User: The target is a type II toxin-antitoxin system RelE/ParE family toxin from Gemmatimonadota.

Target sequence: MKQARFQIRYEPEVTGFIAKLAKVPQKQVERDFEKLAGRGLKARPPLTGHIEGPIWELRSKVAGYGLYRIFYYRDGAASFHAFYPYHKKDNRLPNRVRVEVLGRYEQLTGKKP

Starting antibody Fv, numbered sequentially along each chain: VH: EVKLVESEGGLVQPGSSMKFSCTASGFDFDVYSMAWVRQVPGKGLEWVANIGNEADFTDYLDSLKSRFIISRDNAKNILYLQMSSLKSEDTATYYCARYKLSTYFAYWGQGTTLTVSS VL: DIVMTQSQKFMSTSVGDRVSVTCKASQNIRNYVAWYQQKPGQSPKALIYSASKRASGVPDRFTGSGSGTDFTLTINNVQSEDLAYFCQQYYSVPTTFGGGTKLEIK

The two are predicted to dock like this:
Amino acid sequence: MKQARFQIRYEPEVTGFIAKLAKVPQKQVERDFEKLAGRGLKARPPLTGHIEGPIWELRSKVAGYGLYRIFYYRDGAASFHAFYPYHKKDNRLPNRVRVEVLGRYEQLTGKKP
Amino acid sequence: EVKLVESEGGLVQPGSSMKFSCTASGFDFDVYSMAWVRQVPGKGLEWVANIGNEADFTDYLDSLKSRFIISRDNAKNILYLQMSSLKSEDTATYYCARYKLSTYFAYWGQGTTLTVSS
Amino acid sequence: DIVMTQSQKFMSTSVGDRVSVTCKASQNIRNYVAWYQQKPGQSPKALIYSASKRASGVPDRFTGSGSGTDFTLTINNVQSEDLAYFCQQYYSVPTTFGGGTKLEIK
């Protein structure tokens, strides 16, 4: 089956977050975004996870640094929009972060998740 | 270190075909989409084609899609550009390039020059 | 397709000067802009992405600014190796480049 490569657009806070990472986690996050672009809608755990409604996360687990989570949504037929970075050492998503992610989505799209 | 090395260029006549290769090292080649970008003398840079990491999609500049074929061999870490029915306006330096974050080209080969002239 | 226009093809300058290279997009592309430097006989090198963020290893004498349609690369303390500069939009497919601005160093 053929699919188009997905274009990925980044909010400034995502690109700024990635730029400040140490080299090892930065390379892993970059590699995982390339996997996301190539796999598109076929991307699945452990690379990605569903959060709520249209919102998904890209997961980059890096030994010694923990789990990097970058939230995204589908923004067109073959594009994703990465909009909220989060880094924590455990696998739980705090309710405050979920609320912030949902709020940021609504701010960017004008749509409720 | 990321390294991209294009095959030698050449001088060909209009209507000819040519195939460039680009050997990649220093990264997991089969994870990344790749591109060809050309630089026409006296003009700026022009994107030519993309190919997905598993060669599951290709995309081309509209004016070139009938004559150019991008392909890859992930076992050998080689990217290819097959060009047919070459015209004088295809005269350019061709670069193998890899995206960063699927956005801009952070990694470029040294370039290889194609000259199409009678 | 989105057209990127660099209105000045050539600019004269001297070592130590401050120069500004401009790029105009044919539509609003927010901050999805990169800048490249190219020296003679070399491939392009990325300087700036996201309109204003420096690529790894790029000296702080290079700064980018602008959003929407108008973008500027500012080069402080021009050096003899500073030759040509190109902008690129990556807002939409196909990605497109400006025609370039060449510095002529006295």
């Amino acid at each position: 089956m053929k699919q188009a490569r997905f274009q990925i657009r980044y909010e400034p806070e995502v690109t700024g977050f990635i730029a400040k990472l140490a080299k090892v986690p930065q390379k892993q996050v970059e590699r995982d975004f390339e996997k996301l672009a190539g796999r598109g809608l076929k991307a699945r755990p452990p690379l990605t996870g569903h959060i709520e409604g249209p919102i998904w996360e890209l997961r980059s687990k890096v030994a010694g640094y923990g789990l990097y989570r970058i939230f995204y949504y589908r923004d067109g037929a073959a594009s994703f929009h990465a909009f909220y970075p989060y880094h924590k050492k455990d696998n739980r998503l705090p309710n405050r972060v979920r609320v912030e992610v949902l709020g940021r989505y609504e701010q960017l799209t004008g749509k409720k998740p | 270190e990321v390294k991209l090395v294009e095959s030698e260029g050449g001088l060909v006549q209009p209507g000819s075909s040519m195939k460039f290769s680009c050997t990649a090292s220093g990264f997991d080649f089969d994870v990344y989409s790749m591109a060809w970008v050309r630089q026409v003398p006296g003009k700026g840079l022009e994107w030519v084609a993309n190919i997905g990491n598993e060669a599951d999609f290709t995309d081309y500049l509209d004016s070139l899609k009938s004559r150019f074929i991008i392909s890859r061999d992930n076992a050998k870490n080689i990217l290819y550009l097959q060009m047919s029915s070459l015209k004088s306006e295809d005269t350019a330096t061709y670069y193998c390039a890899r995206y960063k974050l699927s956005t801009y080209f952070a990694y470029w080969g040294q370039g290889t020059t194609l000259t199409v002239s009678s | 397709d989105i057209v990127m226009t660099q209105s000045q093809k050539f600019m004269s300058t001297s070592v130590g000067d401050r120069v500004s290279v401009t790029c105009k997009a044919s539509q609003n592309i927010r901050n999805y802009v990169a800048w490249y430097q190219q020296k003679p006989g070399q491939s392009p090198k990325a300087l700036i992405y996201s309109a204003s963020k420096r690529a790894s290893g790029v000296p702080d004498r290079f700064t980018g600014s602008g959003s929407g349609t108008d973008f500027t690369l500012t080069i402080n303390n021009v050096q003899s190796e500073d030759l040509a500069y190109f902008c690129q939009q990556y807002y939409s497919v196909p990605t497109t480049f400006g025609g370039g601005t060449k510095l002529e160093i006295k």

All structures and binding effects here are computed predictions, with no experimental measurement behind them.

What does H:L101->N do in the first round?

Model: It ranks worse than the start, which remains the working design. This heavy-chain CDR-H3 position trades a hydrophobic side chain for a polar one. Neither version is placed reliably on the target, so contacts cannot explain the drop.

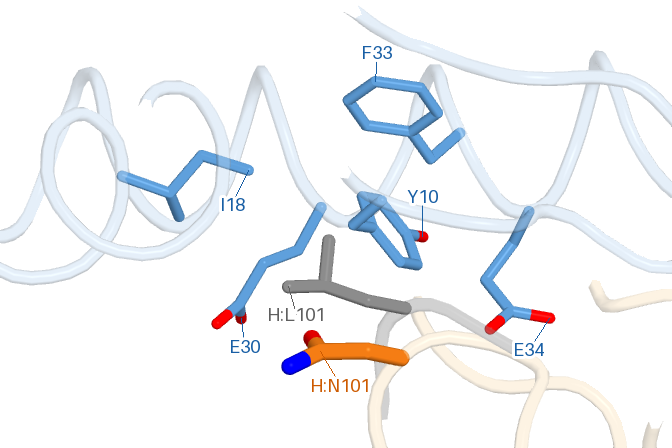
H:L101->N near target Y10, I18, E30 and F33, with the old side chain gray, the new one orange and target residues blue. In every panel, a dashed line is a polar contact in that particular model; only those that persist from model to model count as bonds in the text.

User: And next door, H:S102->L?

Model: Predicted affinity rises sharply, and this becomes the working design. The previously uncertain complex now has a defined arrangement, with leucine against R5 and E34 (residues without a prefix are the target's). The larger nonpolar side chain probably covers the carbon stretches of these charged residues in a way serine cannot.

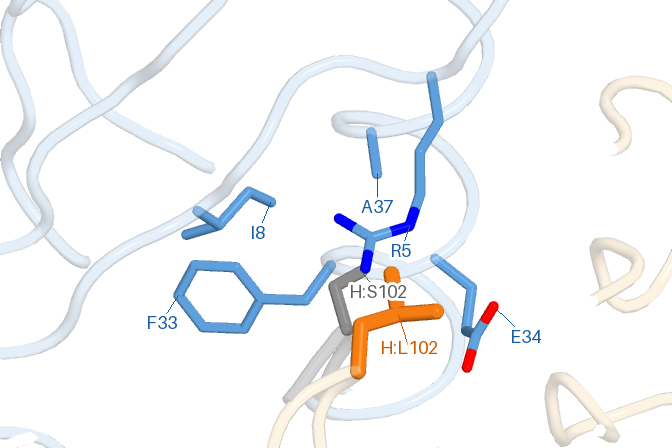
H:S102->L with target R5, I8, F33, E34 and A37.

User: What about H:E54->Y in CDR-H2?

Model: The ranking is about the same, so the change is not kept. Glutamate only grazes R39, whereas tyrosine hydrogen-bonds to R31, and H:S33 gains a hydrogen bond to R5. Such bonds may do little more than replace bonds to water.

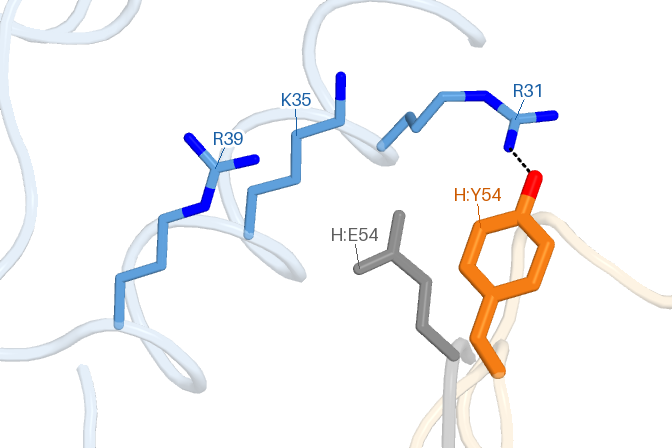
H:E54->Y with target R31, K35 and R39.

User: How does H:D28->P/H:D30->N fare?

Model: It scores level with the working design, which stays. These CDR-H1 aspartates form salt bridges with K27 and R31, respectively, on a target helix. Proline merely brushes K27, asparagine has no lasting contact, and H:L101 loses touch with F33. The tie suggests that both salt bridges are dispensable.

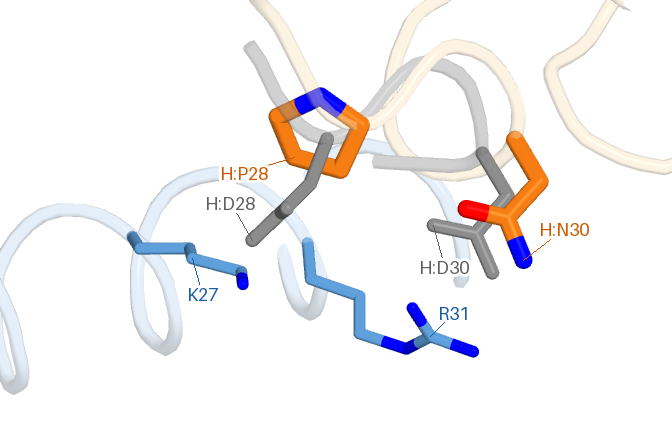
H:D28->P/H:D30->N with target K27 and R31.

User: What happens with H:Y32->F/H:L101->T?

Model: The design is far less likely to bind, by the model, and the pair is dropped. In the working design, H:Y32 rests against E30 and hydrogen-bonds to it. H:L101 makes a backbone hydrogen bond to Y10 and nestles among Y10, I18, E30 and F33.

After the changes, the model cannot settle on a binding arrangement. Phenylalanine lacks the hydroxyl, and threonine is shorter and more polar than leucine, so either or both could be responsible.

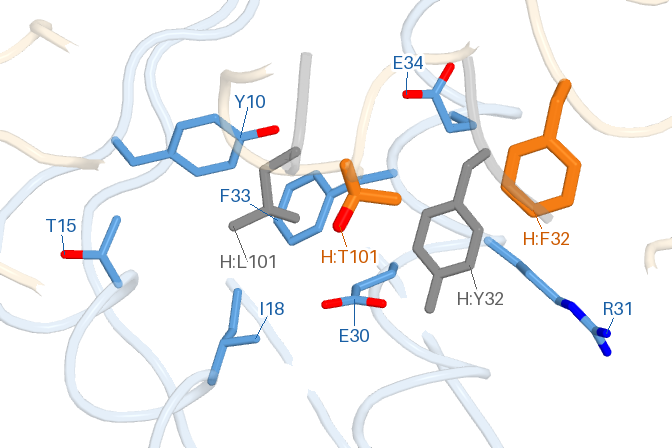
H:Y32->F/H:L101->T with target Y10, I18, E30 and F33.

User: And H:S33->A/L:V93->F?

Model: Predicted affinity hardly moves, and neither is adopted. Alanine gives up serine's side-chain hydrogen bond to E34 but retains the backbone one, suggesting that the hydroxyl is optional. In the light chain's CDR-L3, phenylalanine skims R5 and Q7 just as valine does, so its extra bulk finds no evident use.

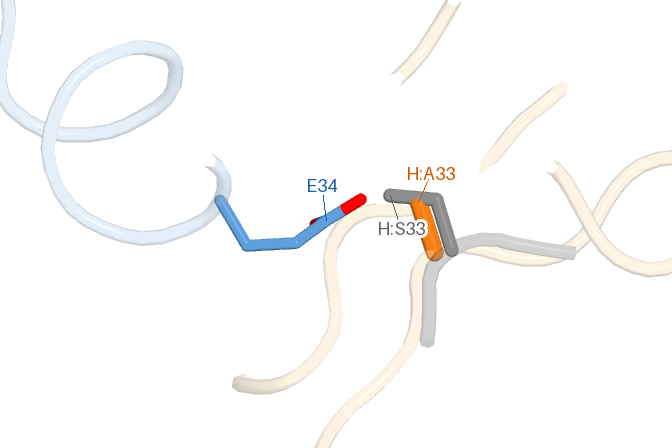
H:S33->A with target E34.

User: What comes of H:L102->A/L:S92->T?

Model: This ranks far worse and is discarded. Alanine touches I8 and E34 and makes backbone hydrogen bonds to R5 and E34. H:S33 and H:Y99 also gain contacts with R5, but H:L101 loses F33. In CDR-L3, threonine keeps serine's faint contact with Q7 and loses the one with R9.

Given the earlier gain from leucine, lost bulk at H:102 is the likelier cause, though the pair does not isolate it. New hydrogen bonds do not guarantee a better prediction.

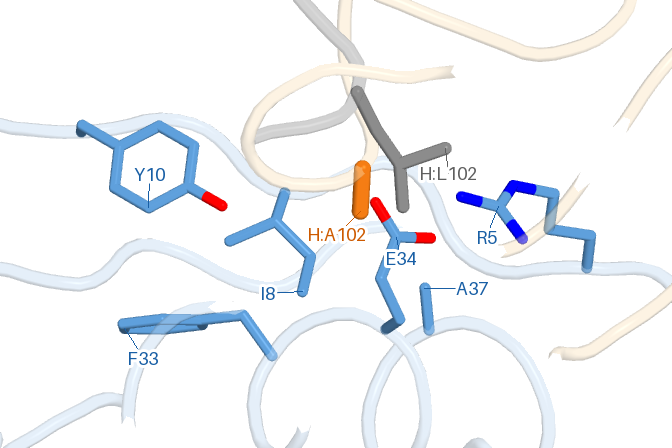
H:L102->A with target R5, I8, F33 and E34.

User: Where does H:D28->E/H:N53->Y land?

Model: It scores about even, leaving the working design unchanged. The longer acid at H:28 moves its salt bridge from K27 to R31. Tyrosine in CDR-H2 keeps asparagine's contact with E34 and adds K35, while H:Y32 loses its hydrogen bond to E30. These gains and losses may cancel, or each may matter little.

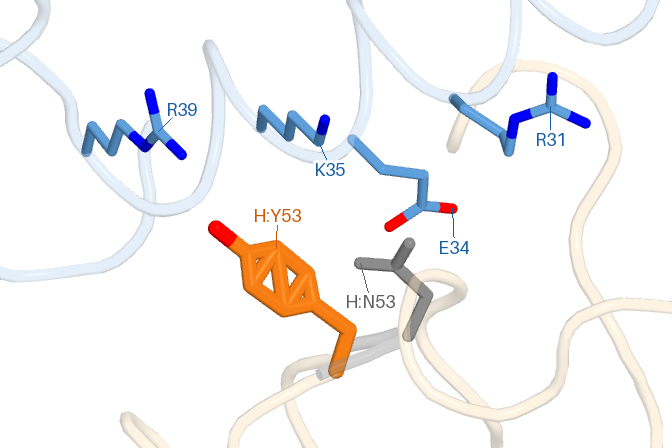
H:N53->Y with target R31, E34 and K35.

User: What about H:K100->Q/L:N31->H?

Model: The modelled interaction gets stronger, and both enter the working design. In CDR-H3, lysine's salt bridge with E30 becomes a neutral hydrogen bond from glutamine. In CDR-L1, asparagine only grazes P12, whereas histidine lies against E11 and P12 and hydrogen-bonds to the Y10 backbone.

A ring that offers both surface and a polar group plausibly suits the end of this target strand, but the two changes share the credit.

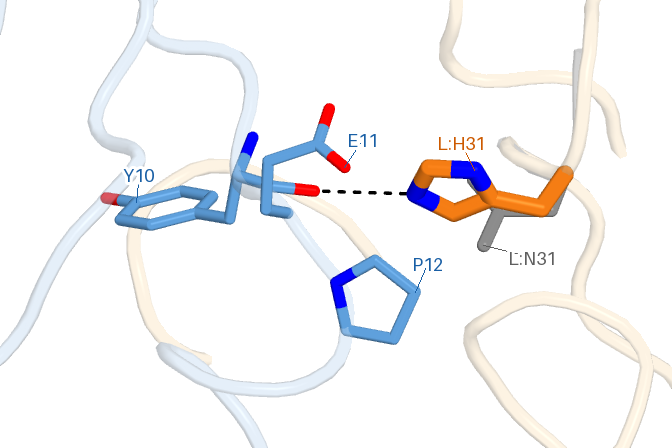
L:N31->H with target Y10, E11 and P12.

User: How does H:F57->W/L:Y32->H compare?

Model: It scores above the working design and replaces it. In CDR-H2, phenylalanine touches R5, A37 and G38, while tryptophan keeps only R5. In CDR-L1, histidine stays against R9 but lacks tyrosine's hydrogen bond to the Y10 backbone. H:L102 also loses R5.

Tryptophan's broad ring may suit arginine's flat, charged end, but the contacts show only losses and do not explain the gain.

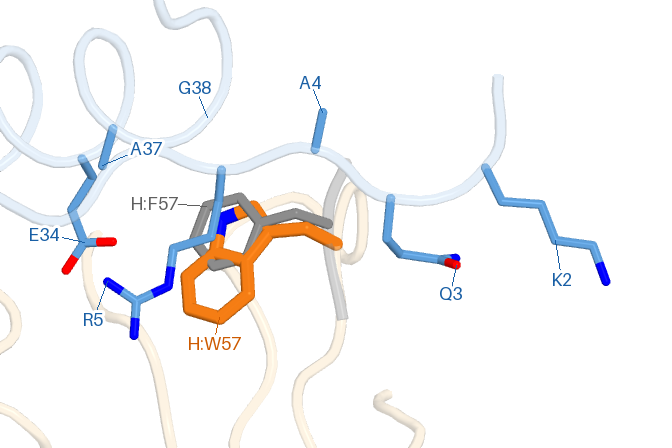
H:F57->W with target R5, A37 and G38.

User: And H:L102->F?

Model: Predicted affinity is essentially unchanged, so leucine stays. Here leucine touches E34, while phenylalanine also reaches R5, I8, F33 and A37. Elsewhere, L:Y90 loses a backbone hydrogen bond to Q7. The site appears to accept either large hydrophobic residue, with no net reward for the wider reach.

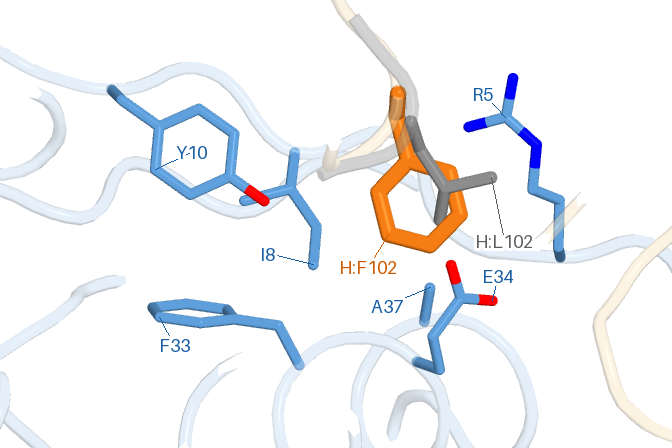
H:L102->F with target R5, I8, F33, E34 and A37.

User: What does H:Q100->V/H:L101->Y do?

Model: Predicted affinity falls, and the pair is left behind. Valine cannot make glutamine's hydrogen bond to E30 and finds no steady partner. Tyrosine retains Y10, I18 and E30 but exchanges F33 for T15. H:T58 picks up K2, while L:Y91 loses its backbone hydrogen bond to Q7. The missing polar group, a poorer fit of the ring, or both could account for the decline.

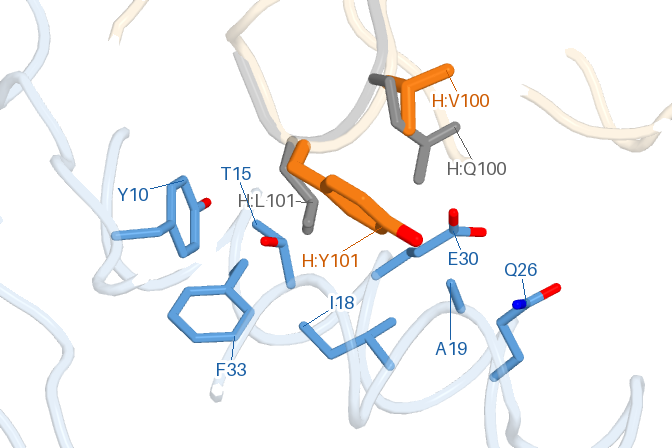
H:Q100->V/H:L101->Y with target Y10, T15, I18, E30 and F33.

User: What about H:L101->N on the present working design?

Model: It ranks worse again, and leucine is retained. Asparagine preserves the backbone hydrogen bond to Y10 and the contact with E30, but no longer fits against Y10, I18 or F33. L:Y91 also loses its bond to Q7. Because this change comes alone, it is the clearest evidence that the patch favors a hydrophobic side chain over a polar amide.

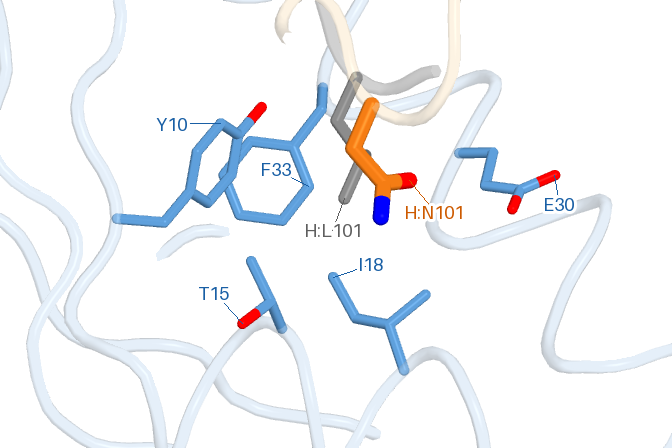
H:L101->N with target Y10, I18, E30 and F33.

User: And H:D28->P/L:Y91->P?

Model: That scores below the working design and is set aside. H:P28 touches K27 without aspartate's salt bridge. In CDR-L3, L:P91 still meets R9 but loses tyrosine's backbone hydrogen bonds to Q7 and R9. L:Y90 loses its bond to Q7 too, while H:T58 gains K2.

Proline has no backbone NH and restricts loop shape, which probably disrupts pairing with the target strand. H:P28 appeared in an earlier tie, making L:P91 the likelier cause.

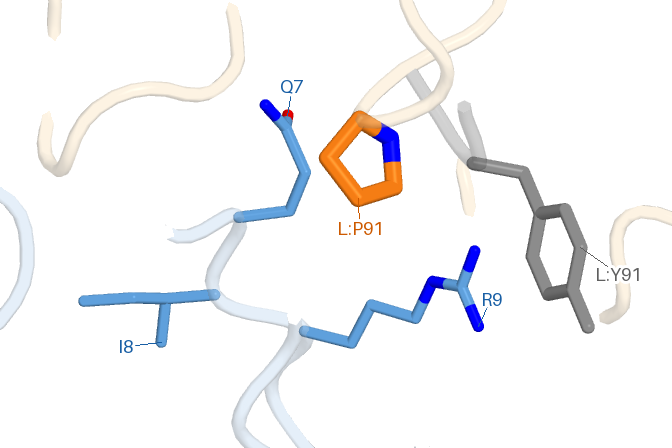
L:Y91->P with target Q7, I8 and R9.

User: How does H:Y99->L/L:K53->R do?

Model: The design is more likely to bind, by the model, and both changes are carried forward. Neither residue at H:99 in CDR-H3 has a steady target contact. In CDR-L2, lysine touches P12 and G16, while arginine keeps G16 and sits near the like-charged K20. H:L102 gains A37, and L:Y90 loses its backbone bond to Q7.

The contacts offer no clear explanation. Leucine at H:99 might help indirectly by adjusting CDR-H3, but that is conjecture.

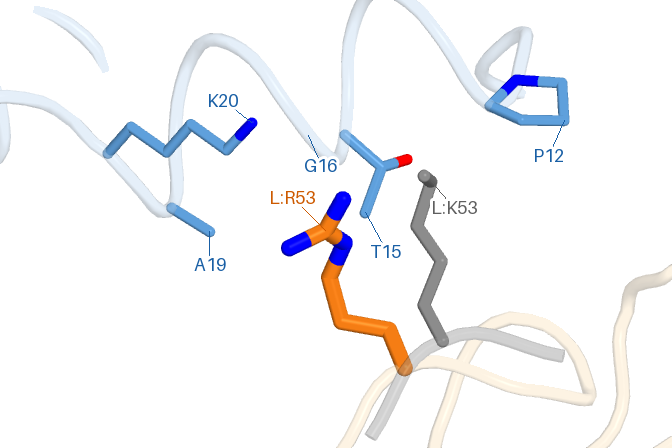
L:K53->R with target P12, G16 and K20.

User: What happens with H:N50->I/H:L101->V?

Model: The modelled interaction gets weaker, so neither is kept. H:50 in CDR-H2 only brushes R5 either way. Valine holds on to Y10, E30 and F33 but misses I18, suggesting that reach matters as well as hydrophobicity.

Other contacts shift too. The H:D59 salt bridge with R5 and the L:H31 bond to Y10 disappear, L:R30 leaves E11 for D75 and H81, and H:V31 meets K27. The drop cannot be pinned on valine alone.

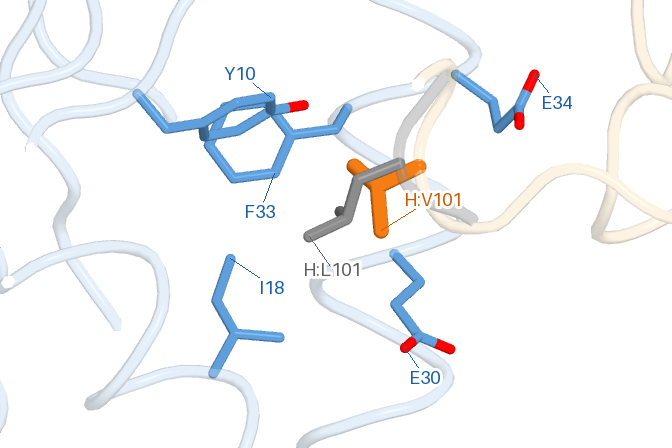
H:L101->V with target Y10, I18, E30 and F33.

User: And H:D28->E/H:Y32->W?

Model: The pair ranks worse and is not adopted. Glutamate preserves the salt bridge with K27. Tryptophan still leans on E30 but loses tyrosine's hydrogen bond to it. Since H:E28 featured in an earlier tie, tryptophan is the more likely cause. That tie also lacked this hydrogen bond, so the larger ring's fit may matter too.

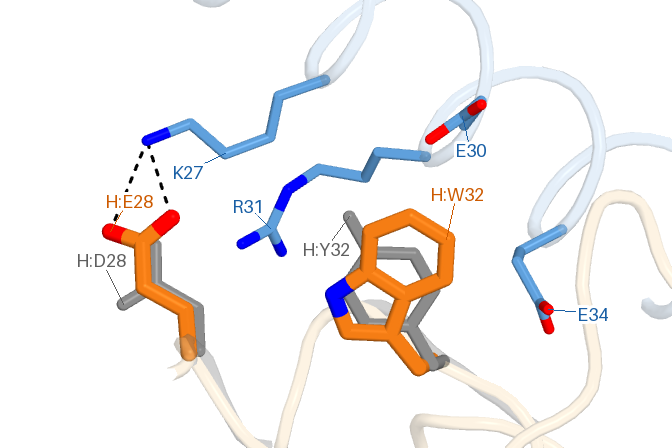
H:D28->E/H:Y32->W with target K27, E30 and R31.

User: What about L:R30->K/L:S50->G?

Model: The ranking barely shifts, and the working design stands. In CDR-L1, lysine gives up arginine's salt bridge with E11 and only grazes H81. In CDR-L2, glycine loses serine's light contacts with P12 and T15. None of these interactions seems essential.

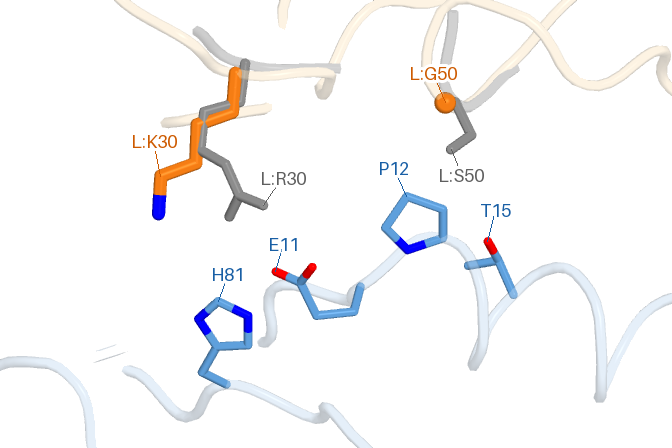
L:R30->K/L:S50->G with target E11, P12, T15 and H81.

User: Which design is best overall?

Model: The best carries H:F57->W/H:Y99->L/H:K100->Q/H:S102->L/L:N31->H/L:Y32->H/L:K53->R. It ranks far better than the start, and its interface is predicted with confidence.

Its sequence is: VH: EVKLVESEGGLVQPGSSMKFSCTASGFDFDVYSMAWVRQVPGKGLEWVANIGNEADWTDYLDSLKSRFIISRDNAKNILYLQMSSLKSEDTATYYCARLQLLTYFAYWGQGTTLTVSS VL: DIVMTQSQKFMSTSVGDRVSVTCKASQNIRHHVAWYQQKPGQSPKALIYSASRRASGVPDRFTGSGSGTDFTLTINNVQSEDLAYFCQQYYSVPTTFGGGTKLEIK

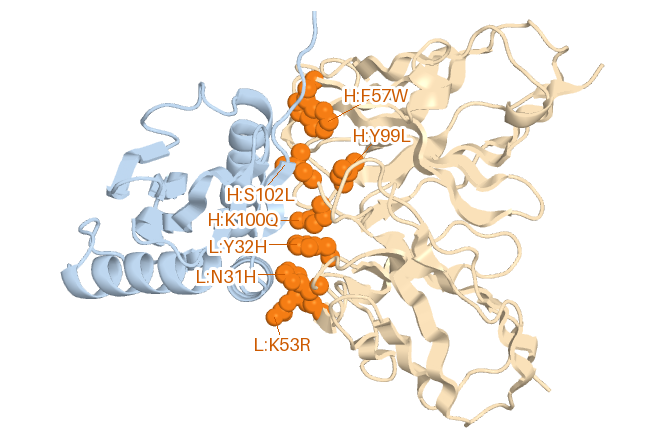
The whole final complex, with the target pale blue, the binder pale orange and side chains that differ from the start as orange spheres.

User: What does this target want from a binder?

Model: Above all, the predictions favor hydrophobic side chains in CDR-H3. At H:101, leucine fits among Y10, I18, E30 and F33, and every design that replaces it ranks worse. At H:102, beside E34 and A37, leucine or phenylalanine serves, while the designs with serine or alanine score far below their leucine counterparts.

Around this core, they favor hydrogen-bonding partners for E30, namely H:Y32 and H:Q100, and an L:91 backbone able to pair with Q7 and R9. The best design also places L:H31 by Y10 and P12, L:H32 against R9 and H:W57 against R5. Evidence for all of these comes from paired changes, as it does for H:L99 and L:R53.

The predictions argue against a polar amide at H:101, small residues at H:102 and, less directly, proline at L:91 or replacing H:Y32. Salt bridges to K27, R31 and E11 appear expendable, and extra contacts from H:53 or H:54 bring no evident predicted gain.